The binder covers a largely helical surface on its target, a SiaC family regulatory phosphoprotein domain-containing protein from Gammaproteobacteria. This surface combines acidic side chains, aromatic rings and a short loop leading into a pair of serines.

Target sequence: MKFEKTQRTPLVELSPESCLIKGECYPENIAEWSGPVLESLKQTMVEADSEFKVDIELYYFNSSSAKFLFDFFEFLEGSSEEGKKIRINWRYRAEDDTMQEAGEDFQEDITACEFNLVIVEYPSEEQG

Starting minibinder, 93 residues: GAEKFLEEFGFGDPNADPKRKIRRMKILLKVAMYEFLKKMKEGKISSDEAIELAKKVEDYLENEEEYEKKMSEKELIKYLYNLLIQLLEFLEQ

The two are predicted to dock like this:
Amino acid sequence: MKFEKTQRTPLVELSPESCLIKGECYPENIAEWSGPVLESLKQTMVEADSEFKVDIELYYFNSSSAKFLFDFFEFLEGSSEEGKKIRINWRYRAEDDTMQEAGEDFQEDITACEFNLVIVEYPSEEQG
Amino acid sequence: GAEKFLEEFGFGDPNADPKRKIRRMKILLKVAMYEFLKKMKEGKISSDEAIELAKKVEDYLENEEEYEKKMSEKELIKYLYNLLIQLLEFLEQ
């Protein structure tokens, strides 16, 4: 399942083995965008084997979109408590202090899943 | 508005773990503060009330241990909830 990147929403790719979220997230109606995304995650998790990888690489998210992230992580923690082995990689650019700090804060809050902070490097790329 | 949004996080649920509520309120406060300061820099928010609010939020974020010592968990939750309401109301402009 794939949710294409838009100006205000990230790319989301789902398979029985993994979830990728990449881009920026500041839709005008977070519930309208995130509802189908969370529903697809739930359906995909039913099909997942014992292991599931989550890669999150956000460059910006606003306060309304924080609601989506809390709901997203809460679902993953619930899945982990039901027996899935979930590995979350919070990916951030080395110079992005804001996303680094956000990742550290989420890592402290999320205890039922493996939560890794991963620095990524891009040679001379334009910001989106 | 802002009050309904914060209730969707469960911040008003008396059965939720107060330490986790404070941690999550802090996360949301940082995100909202970043957005708020960006709008102030752009001239979209520029009142004396906004400046005073920014100072209060910054004081908490820079002095969390002092607040945790002088306030009970229930008092701190109420204080942070009030800061969040004010920030979010400005952001809804």
């Amino acid at each position: 399942m794939k949710f294409e990147k838009t100006q205000r929403t990230p790319l989301v790719e789902l398979s029985p083995e993994s979830c990728l979220i990449k881009g920026e997230c500041y839709p005008e109606n977070i519930a309208e965008w995130s509802g189908p995304v969370l529903e697809s995650l739930k359906q995909t998790m039913v099909e997942a084997d014992s292991e599931f990888k989550v890669d999150i690489e956000l460059y910006y998210f606003n306060s309304s979109s924080a609601k989506f992230l809390f709901d997203f992580f809460e679902f993953l923690e619930g899945s982990s408590e039901e027996g899935k082995k979930i590995r979350i990689n919070w990916r951030y650019r080395a110079e992005d202090d804001t996303m680094q700090e956000a990742g550290e804060d989420f890592q402290e809050d999320i205890t039922a899943c493996e939560f890794n902070l991963v620095i990524v490097e891009y040679p001379s790329e334009e910001q989106g | 508005g802002a009050e309904k949004f914060l209730e969707e996080f469960g911040f008003g649920d008396p059965n939720a773990d107060p330490k986790r509520k404070i941690r999550r309120m802090k996360i949301l406060l940082k995100v909202a503060m970043y957005e708020f300061l960006k709008k102030m820099k752009e001239g979209k928010i520029s009142s004396d009330e906004a400046i005073e609010l920014a100072k209060k939020v910054e004081d908490y974020l820079e002095n969390e241990e002092e607040y945790e010592k002088k306030m009970s968990e229930k008092e701190l939750i109420k204080y942070l909830y009030n800061l969040l309401i004010q920030l979010l109301e400005f952001l809804e402009q």

Binder helix 2 makes most of the contacts. Its R20, R23, R24 and K30 pair with target acids, I27 lies against target F70 and F106, and V31, Y34 and E35 meet the target's Y60 to S63 stretch. From helix 1, F5, E8 and F9 gather around target K67.

All structures and binding effects here are computed, with none measured experimentally. Substitutions are always in the binder, and each variant is compared with the parent sequence, the best design up to that point.

## Variant 1

Does E8→S + F9→Q + R24→Y + A32→V improve complementarity with the target?

Prediction: No, modelled binding worsens greatly. Q9 gives up the phenylalanine's packing against target A66, K67 and F70, and S8 lets go of K67. Y24 trades a salt bridge to target D109 for a hydrogen bond to the K67 backbone, while V32 remains peripheral. The binder shifts, and no single substitution can be blamed.

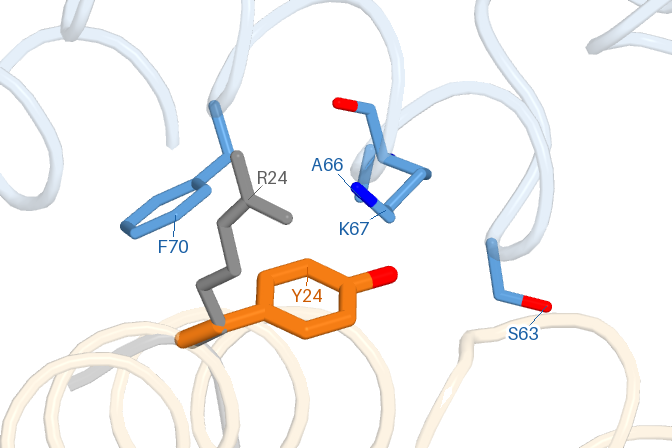
R24→Y near target S63, A66, K67 and F70, with the old binder laid onto the new pose (old side chain gray, new orange, target residues blue). Each close-up shows one of several predicted models, with close polar atoms joined by dashes; a bond that most other predictions lack is treated as absent in the text.

## Variant 2

Would R24→K hurt how the binder sticks to the target?

Prediction: No, likely no real effect. Lysine still rests against target F70 and D109 but loses the salt bridge to D109, suggesting that this charge pair is dispensable.

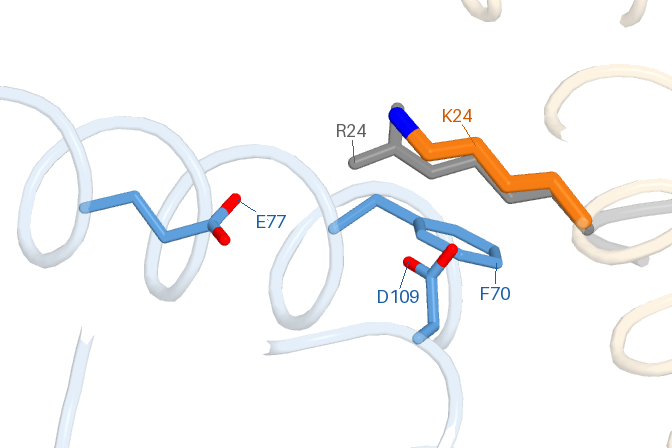
R24→K beside target F70, E77 and D109.

## Variant 3

What's the verdict on F5→R + R20→L + E35→D + L88→V?

Prediction: Unfavourable, with weaker binding expected. Uncharged L20 cannot keep the salt bridges to target E77 and D109. The shorter D35 hydrogen-bonds to target Y60 instead of S63. R5 loses target K67, and V88 in helix 4 loses a faint contact with target S63.

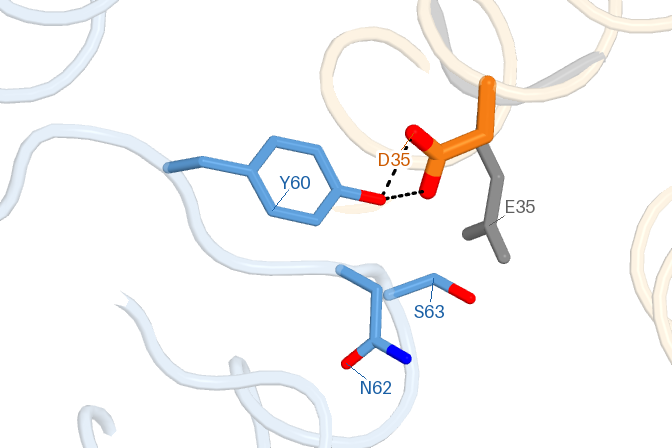
E35→D with target Y60, N62 and S63.

## Variant 4

Does G12→L favour or disfavour binding?

Prediction: It favours binding in the model. Neither residue at this loop position holds a contact with the target, although binder R24 gains a salt bridge to target E74. Replacing flexible glycine may steady the loop, an indirect effect the contacts cannot confirm. L12 is carried forward.

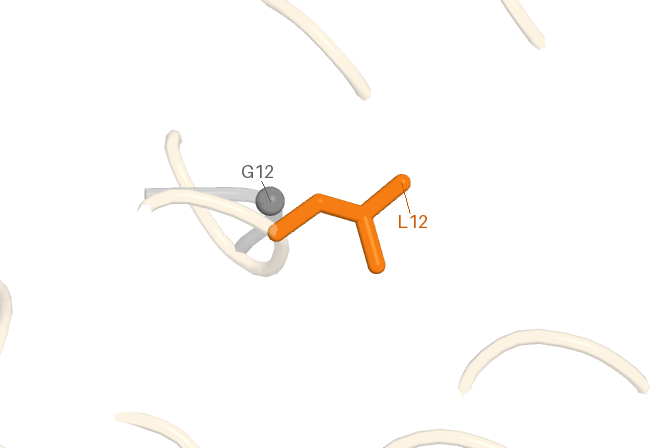
G12→L, with no target residue near enough to draw.

## Variant 5

Does E8→Y + K30→R + E35→L give tighter binding than the parent sequence?

Prediction: No, it is expected to bind far less tightly. Y8 still touches target K67, and R30 preserves the salt bridges to target E101 and D105. The clearest loss is at L35, whose hydrocarbon side chain cannot hydrogen-bond to target S63. That is a plausible cause, though it is not isolated.

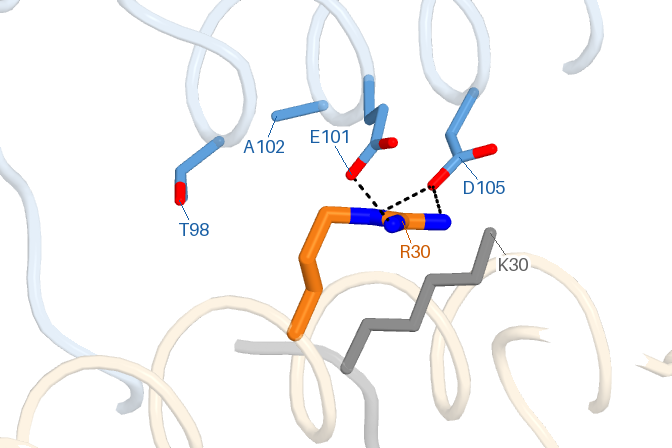
K30→R among target T98, E101, A102 and D105.

## Variant 6

Does E8→P improve the fit at the interface?

Prediction: No, computed binding worsens. Proline touches target K67 as glutamate does, and binder L28 gains contact with target F70, so the contacts do not explain the decline.

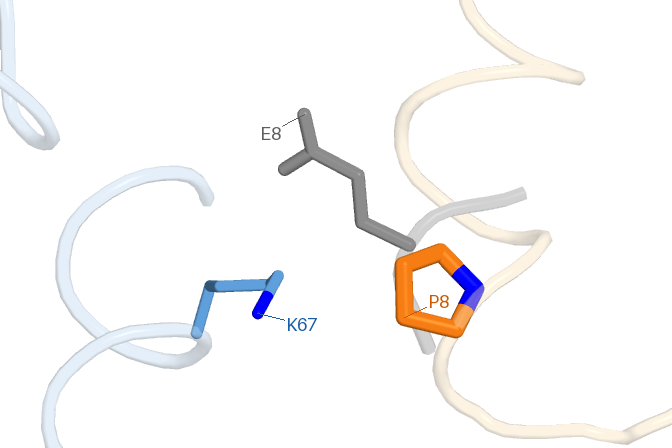
E8→P next to target K67.

## Variant 7

Would R20→K + A32→L + Y34→R weaken the binder's hold?

Prediction: No, little change is expected. K20 keeps the salt bridges to target E77 and D109, and R34 takes over tyrosine's contacts with target Y60 and T98. The larger L32 settles against target S63, while binder E35 loses a hydrogen bond to that serine. Gains and losses may cancel, and the parent sequence stays.

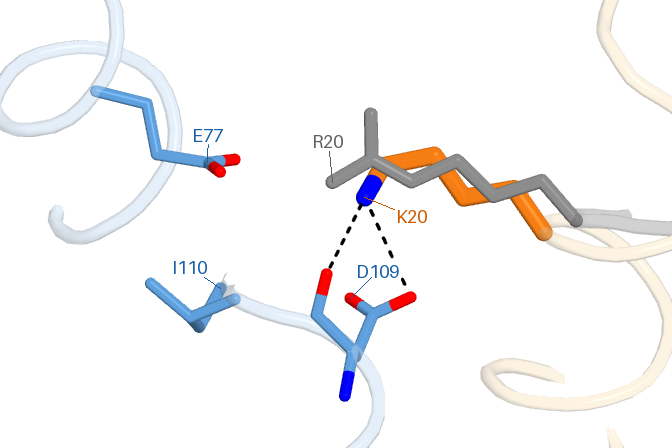
R20→K with target E77, D109 and I110.

## Variant 8

What's the verdict on E8→D + I27→V + L88→I?

Prediction: Unfavourable, as modelled binding weakens. D8 only grazes target K67. V27 still meets target F70, D105 and F106, but with less hydrocarbon to cover the rings, and I88 remains marginal. Binder V31 also loses target S63. The shortened side chains may loosen the fit.

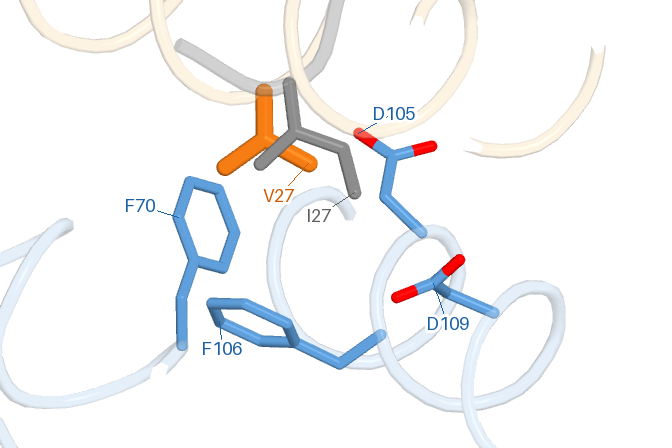
I27→V against target F70, D105, F106 and D109.

## Variant 9

Is binding favoured or disfavoured by F5→D + V31→S + E35→L?

Prediction: It is strongly disfavoured in the model. D5 loses the ring's contacts with target S64 and K67. S31 exchanges packing along target F61, N62 and S63 for a hydrogen bond to the S63 backbone, while L35 forfeits glutamate's hydrogen bonds there. These losses cluster on one part of the target and may compound each other.

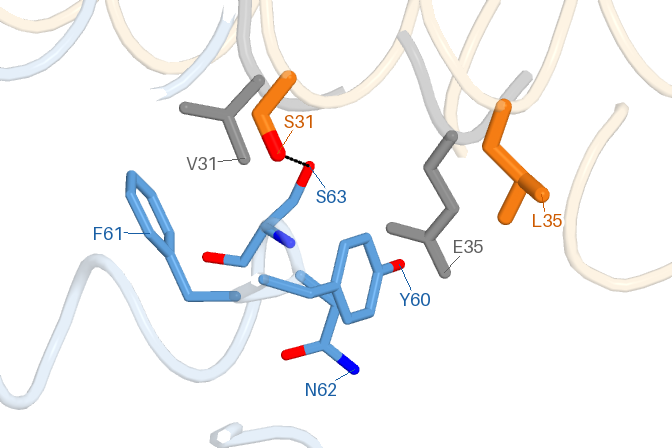
V31→S + E35→L beside target Y60, F61, N62 and S63.

## Variant 10

Does the R23→I + R24→K + E68→K variant bind more tightly than the parent sequence?

Prediction: Yes, it is computed to bind more tightly. I23 stays against target E108 and D109, and K24 against target F70 and D109, though both positions lose their salt bridges. Meanwhile binder K26 pairs with target D105 and E108. K68, in helix 3, makes no lasting contact. Less crowding of arginines around target D109 may help. All three substitutions are carried forward.

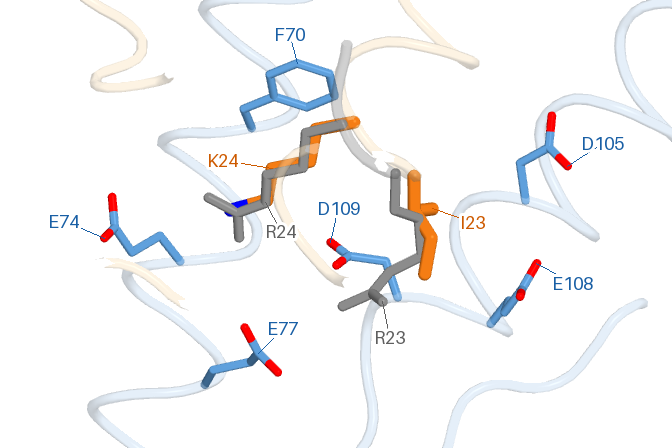
R23→I + R24→K with target F70, E74, E77, D105, E108 and D109.

## Variant 11

Does F11→V make the interface more complementary?

Prediction: No, predicted binding worsens sharply. Binder F11, in a loop, only brushes target F70, and valine loses even that. Binder K24 and L28 also lose contact with target D109 and S63, respectively, so the ring may help position other interface residues.

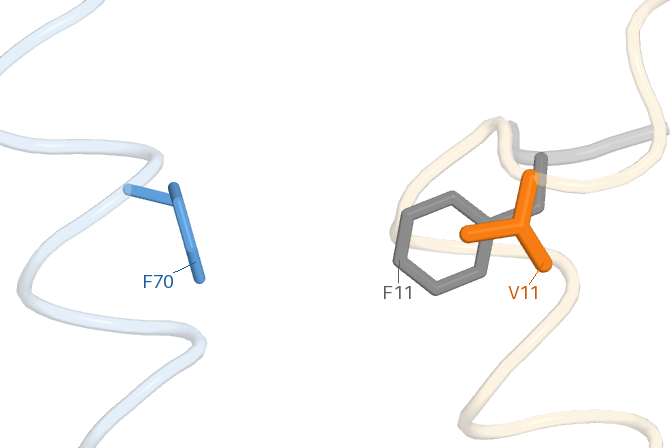
F11→V near target F70.

## Variant 12

Would V31→F hurt the binder's grip on the target?

Prediction: Yes, it is predicted to hurt badly. Valine fits against target F61, N62 and S63. Phenylalanine keeps target F61 but leaves the other two, reaching T98, M99 and A102 instead. The ring is probably too bulky for valine's niche.

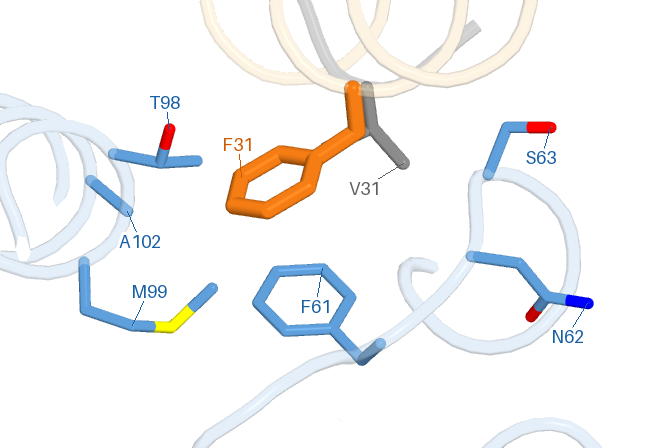
V31→F amid target F61, N62, S63, T98, M99 and A102.

## Variant 13

What's the verdict on V31→T?

Prediction: Neutral, with computed binding about the same. Threonine shares valine's size and branching. It loses target N62 but keeps F61 and S63, adding a hydrogen bond to the serine. Shape seems to matter more here than strict hydrophobicity. The parent sequence retains V31.

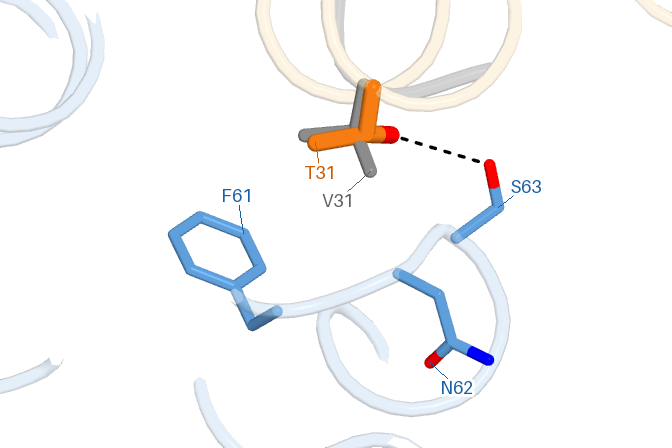
V31→T against target F61, N62 and S63.

## Variant 14

Does I23→V + I27→R + K30→Y work for or against binding?

Prediction: It works heavily against modelled binding. The variant cannot be placed reliably on the target, so its contacts are unknown. Judging from the parent sequence, R27 would push a long, charged side chain against target F70 and F106, and Y30 could not form lysine's salt bridges to target E101 and D105. V23 would offer target E108 and D109 less surface.

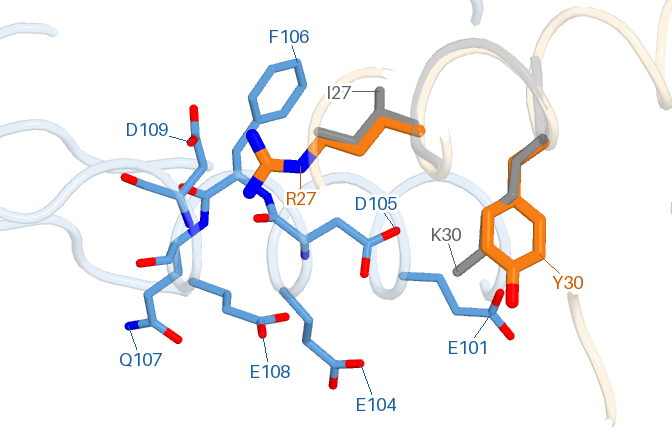
I27→R + K30→Y laid onto the earlier design's pose, with target E101, D105, F106 and D109 among the residues drawn.

## Variant 15

Does F5→Y + F9→H + R20→H + L88→N tighten binding relative to the parent sequence?

Prediction: No, looser binding is expected. Y5 and H9 lose the phenylalanines' contacts across target S64, K67 and F70. H20 hydrogen-bonds to target D109 but, being shorter and mostly uncharged, makes neither of arginine's salt bridges. N88 drops a light touch on target S63.

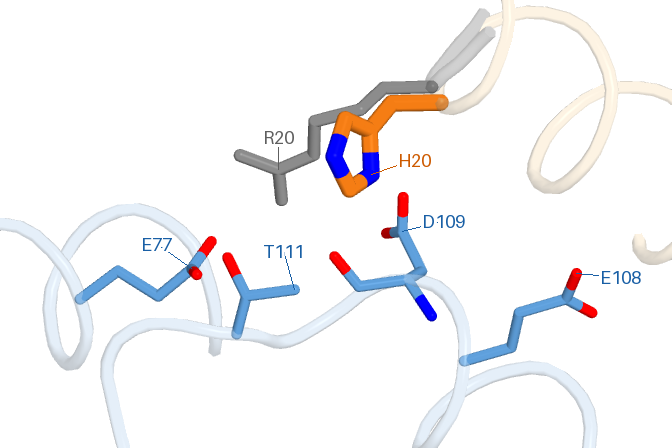
R20→H near target E77, E108, D109 and T111.

## Variant 16

Does I23→R + K24→R + K26→R improve complementarity with the target?

Prediction: No, modelled binding worsens. R23 and R24 regain salt bridges to target D109, R24 also pairs with target E74, and R26 keeps lysine's bridges to target D105 and E108. Extra charge pairs evidently need not help. Since binder K68 remains, this hints that positions 23 and 24 contribute to the gain in variant 10, although R26 clouds the comparison.

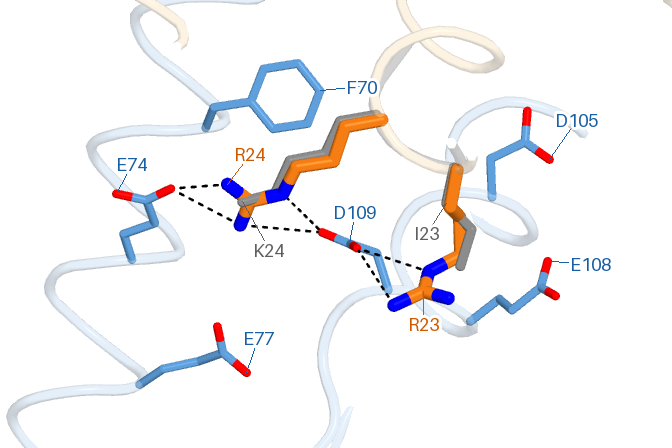
I23→R + K24→R with target F70, E74, E77, D105, E108 and D109.

## Variant 17

Would F11→Y hurt how the binder sticks?

Prediction: Yes, it is predicted to hurt a great deal. Tyrosine skims target F70 just as phenylalanine does, and binder L28 gains contact with that ring. The contacts leave the cost of the added hydroxyl unexplained.

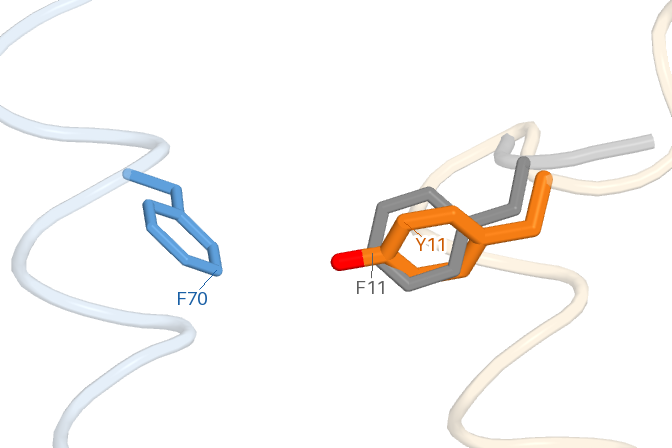
F11→Y near target F70.

## Variant 18

What's the verdict on E8→P + A32→L + M33→Y + Y34→R?

Prediction: Favourable, as computed binding improves. L32 rests on target S63, which alanine hardly reaches, and R34 contacts target T98 where tyrosine meets Y60. P8 keeps target K67, and position 33 has no stable contact before or after. On an earlier parent sequence, P8 alone is unfavourable and L32 with R34 belongs to a neutral variant, so the gain may reflect Y33, the combination or the changed background. All four are carried forward.

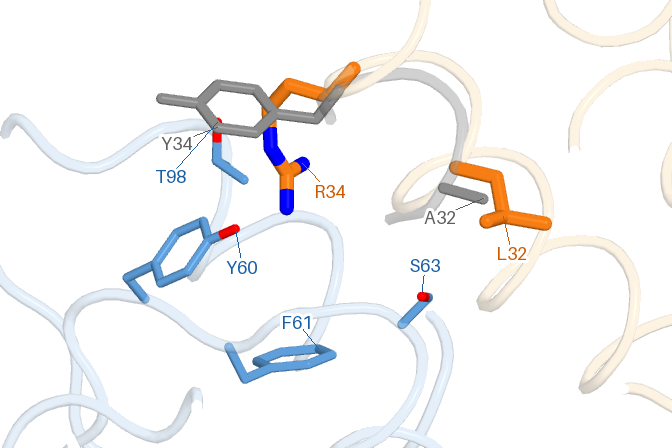
A32→L + Y34→R beside target Y60, F61, S63 and T98.

## The best design

Variant 18 is the best overall and is predicted to bind far better than the starting design. It carries E8→P + G12→L + R23→I + R24→K + A32→L + M33→Y + Y34→R + E68→K, and its interface is modelled with confidence.

Final sequence: GAEKFLEPFGFLDPNADPKRKIIKMKILLKVLYREFLKKMKEGKISSDEAIELAKKVEDYLENEEEYKKKMSEKELIKYLYNLLIQLLEFLEQ

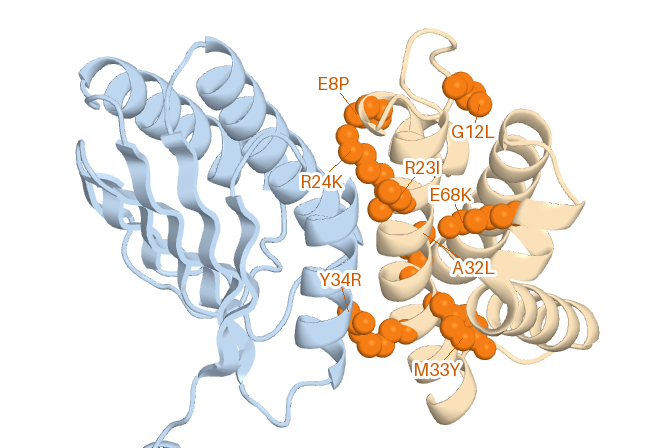
The whole final complex, with the target pale blue, the binder pale orange and side chains that differ from the start as orange spheres.

## What this target wants

The predictions favour a binder helix that combines hydrophobic packing with well-placed positive charges. I27 covers target F70 and F106, while L28 and L32 meet target S63. Position 31 suits a small branched residue, valine or threonine, against target F61 and S63. From helix 1, F5 and F9 extend the packing over target S64, K67 and F70.

Basic side chains are favoured at binder position 20 for target E77 and D109, at 26 for D105 and E108, and at 30 for E101 and D105. The set I23, K24 and K26 fares better than three arginines, despite fewer salt bridges. In the binder's loop, the predictions favour phenylalanine at 11 and leucine over glycine at 12, even with little direct contact.

The clearest things to avoid are phenylalanine at 31 and valine or tyrosine at 11. Evidence from combined substitutions also argues against replacing binder F5 or F9, shrinking or charging I27, and removing the positive charge at 20 or 30. Every variant that replaces binder E35 is predicted to bind more weakly too, although that change is never isolated and E35 is not among the final design's main contacts.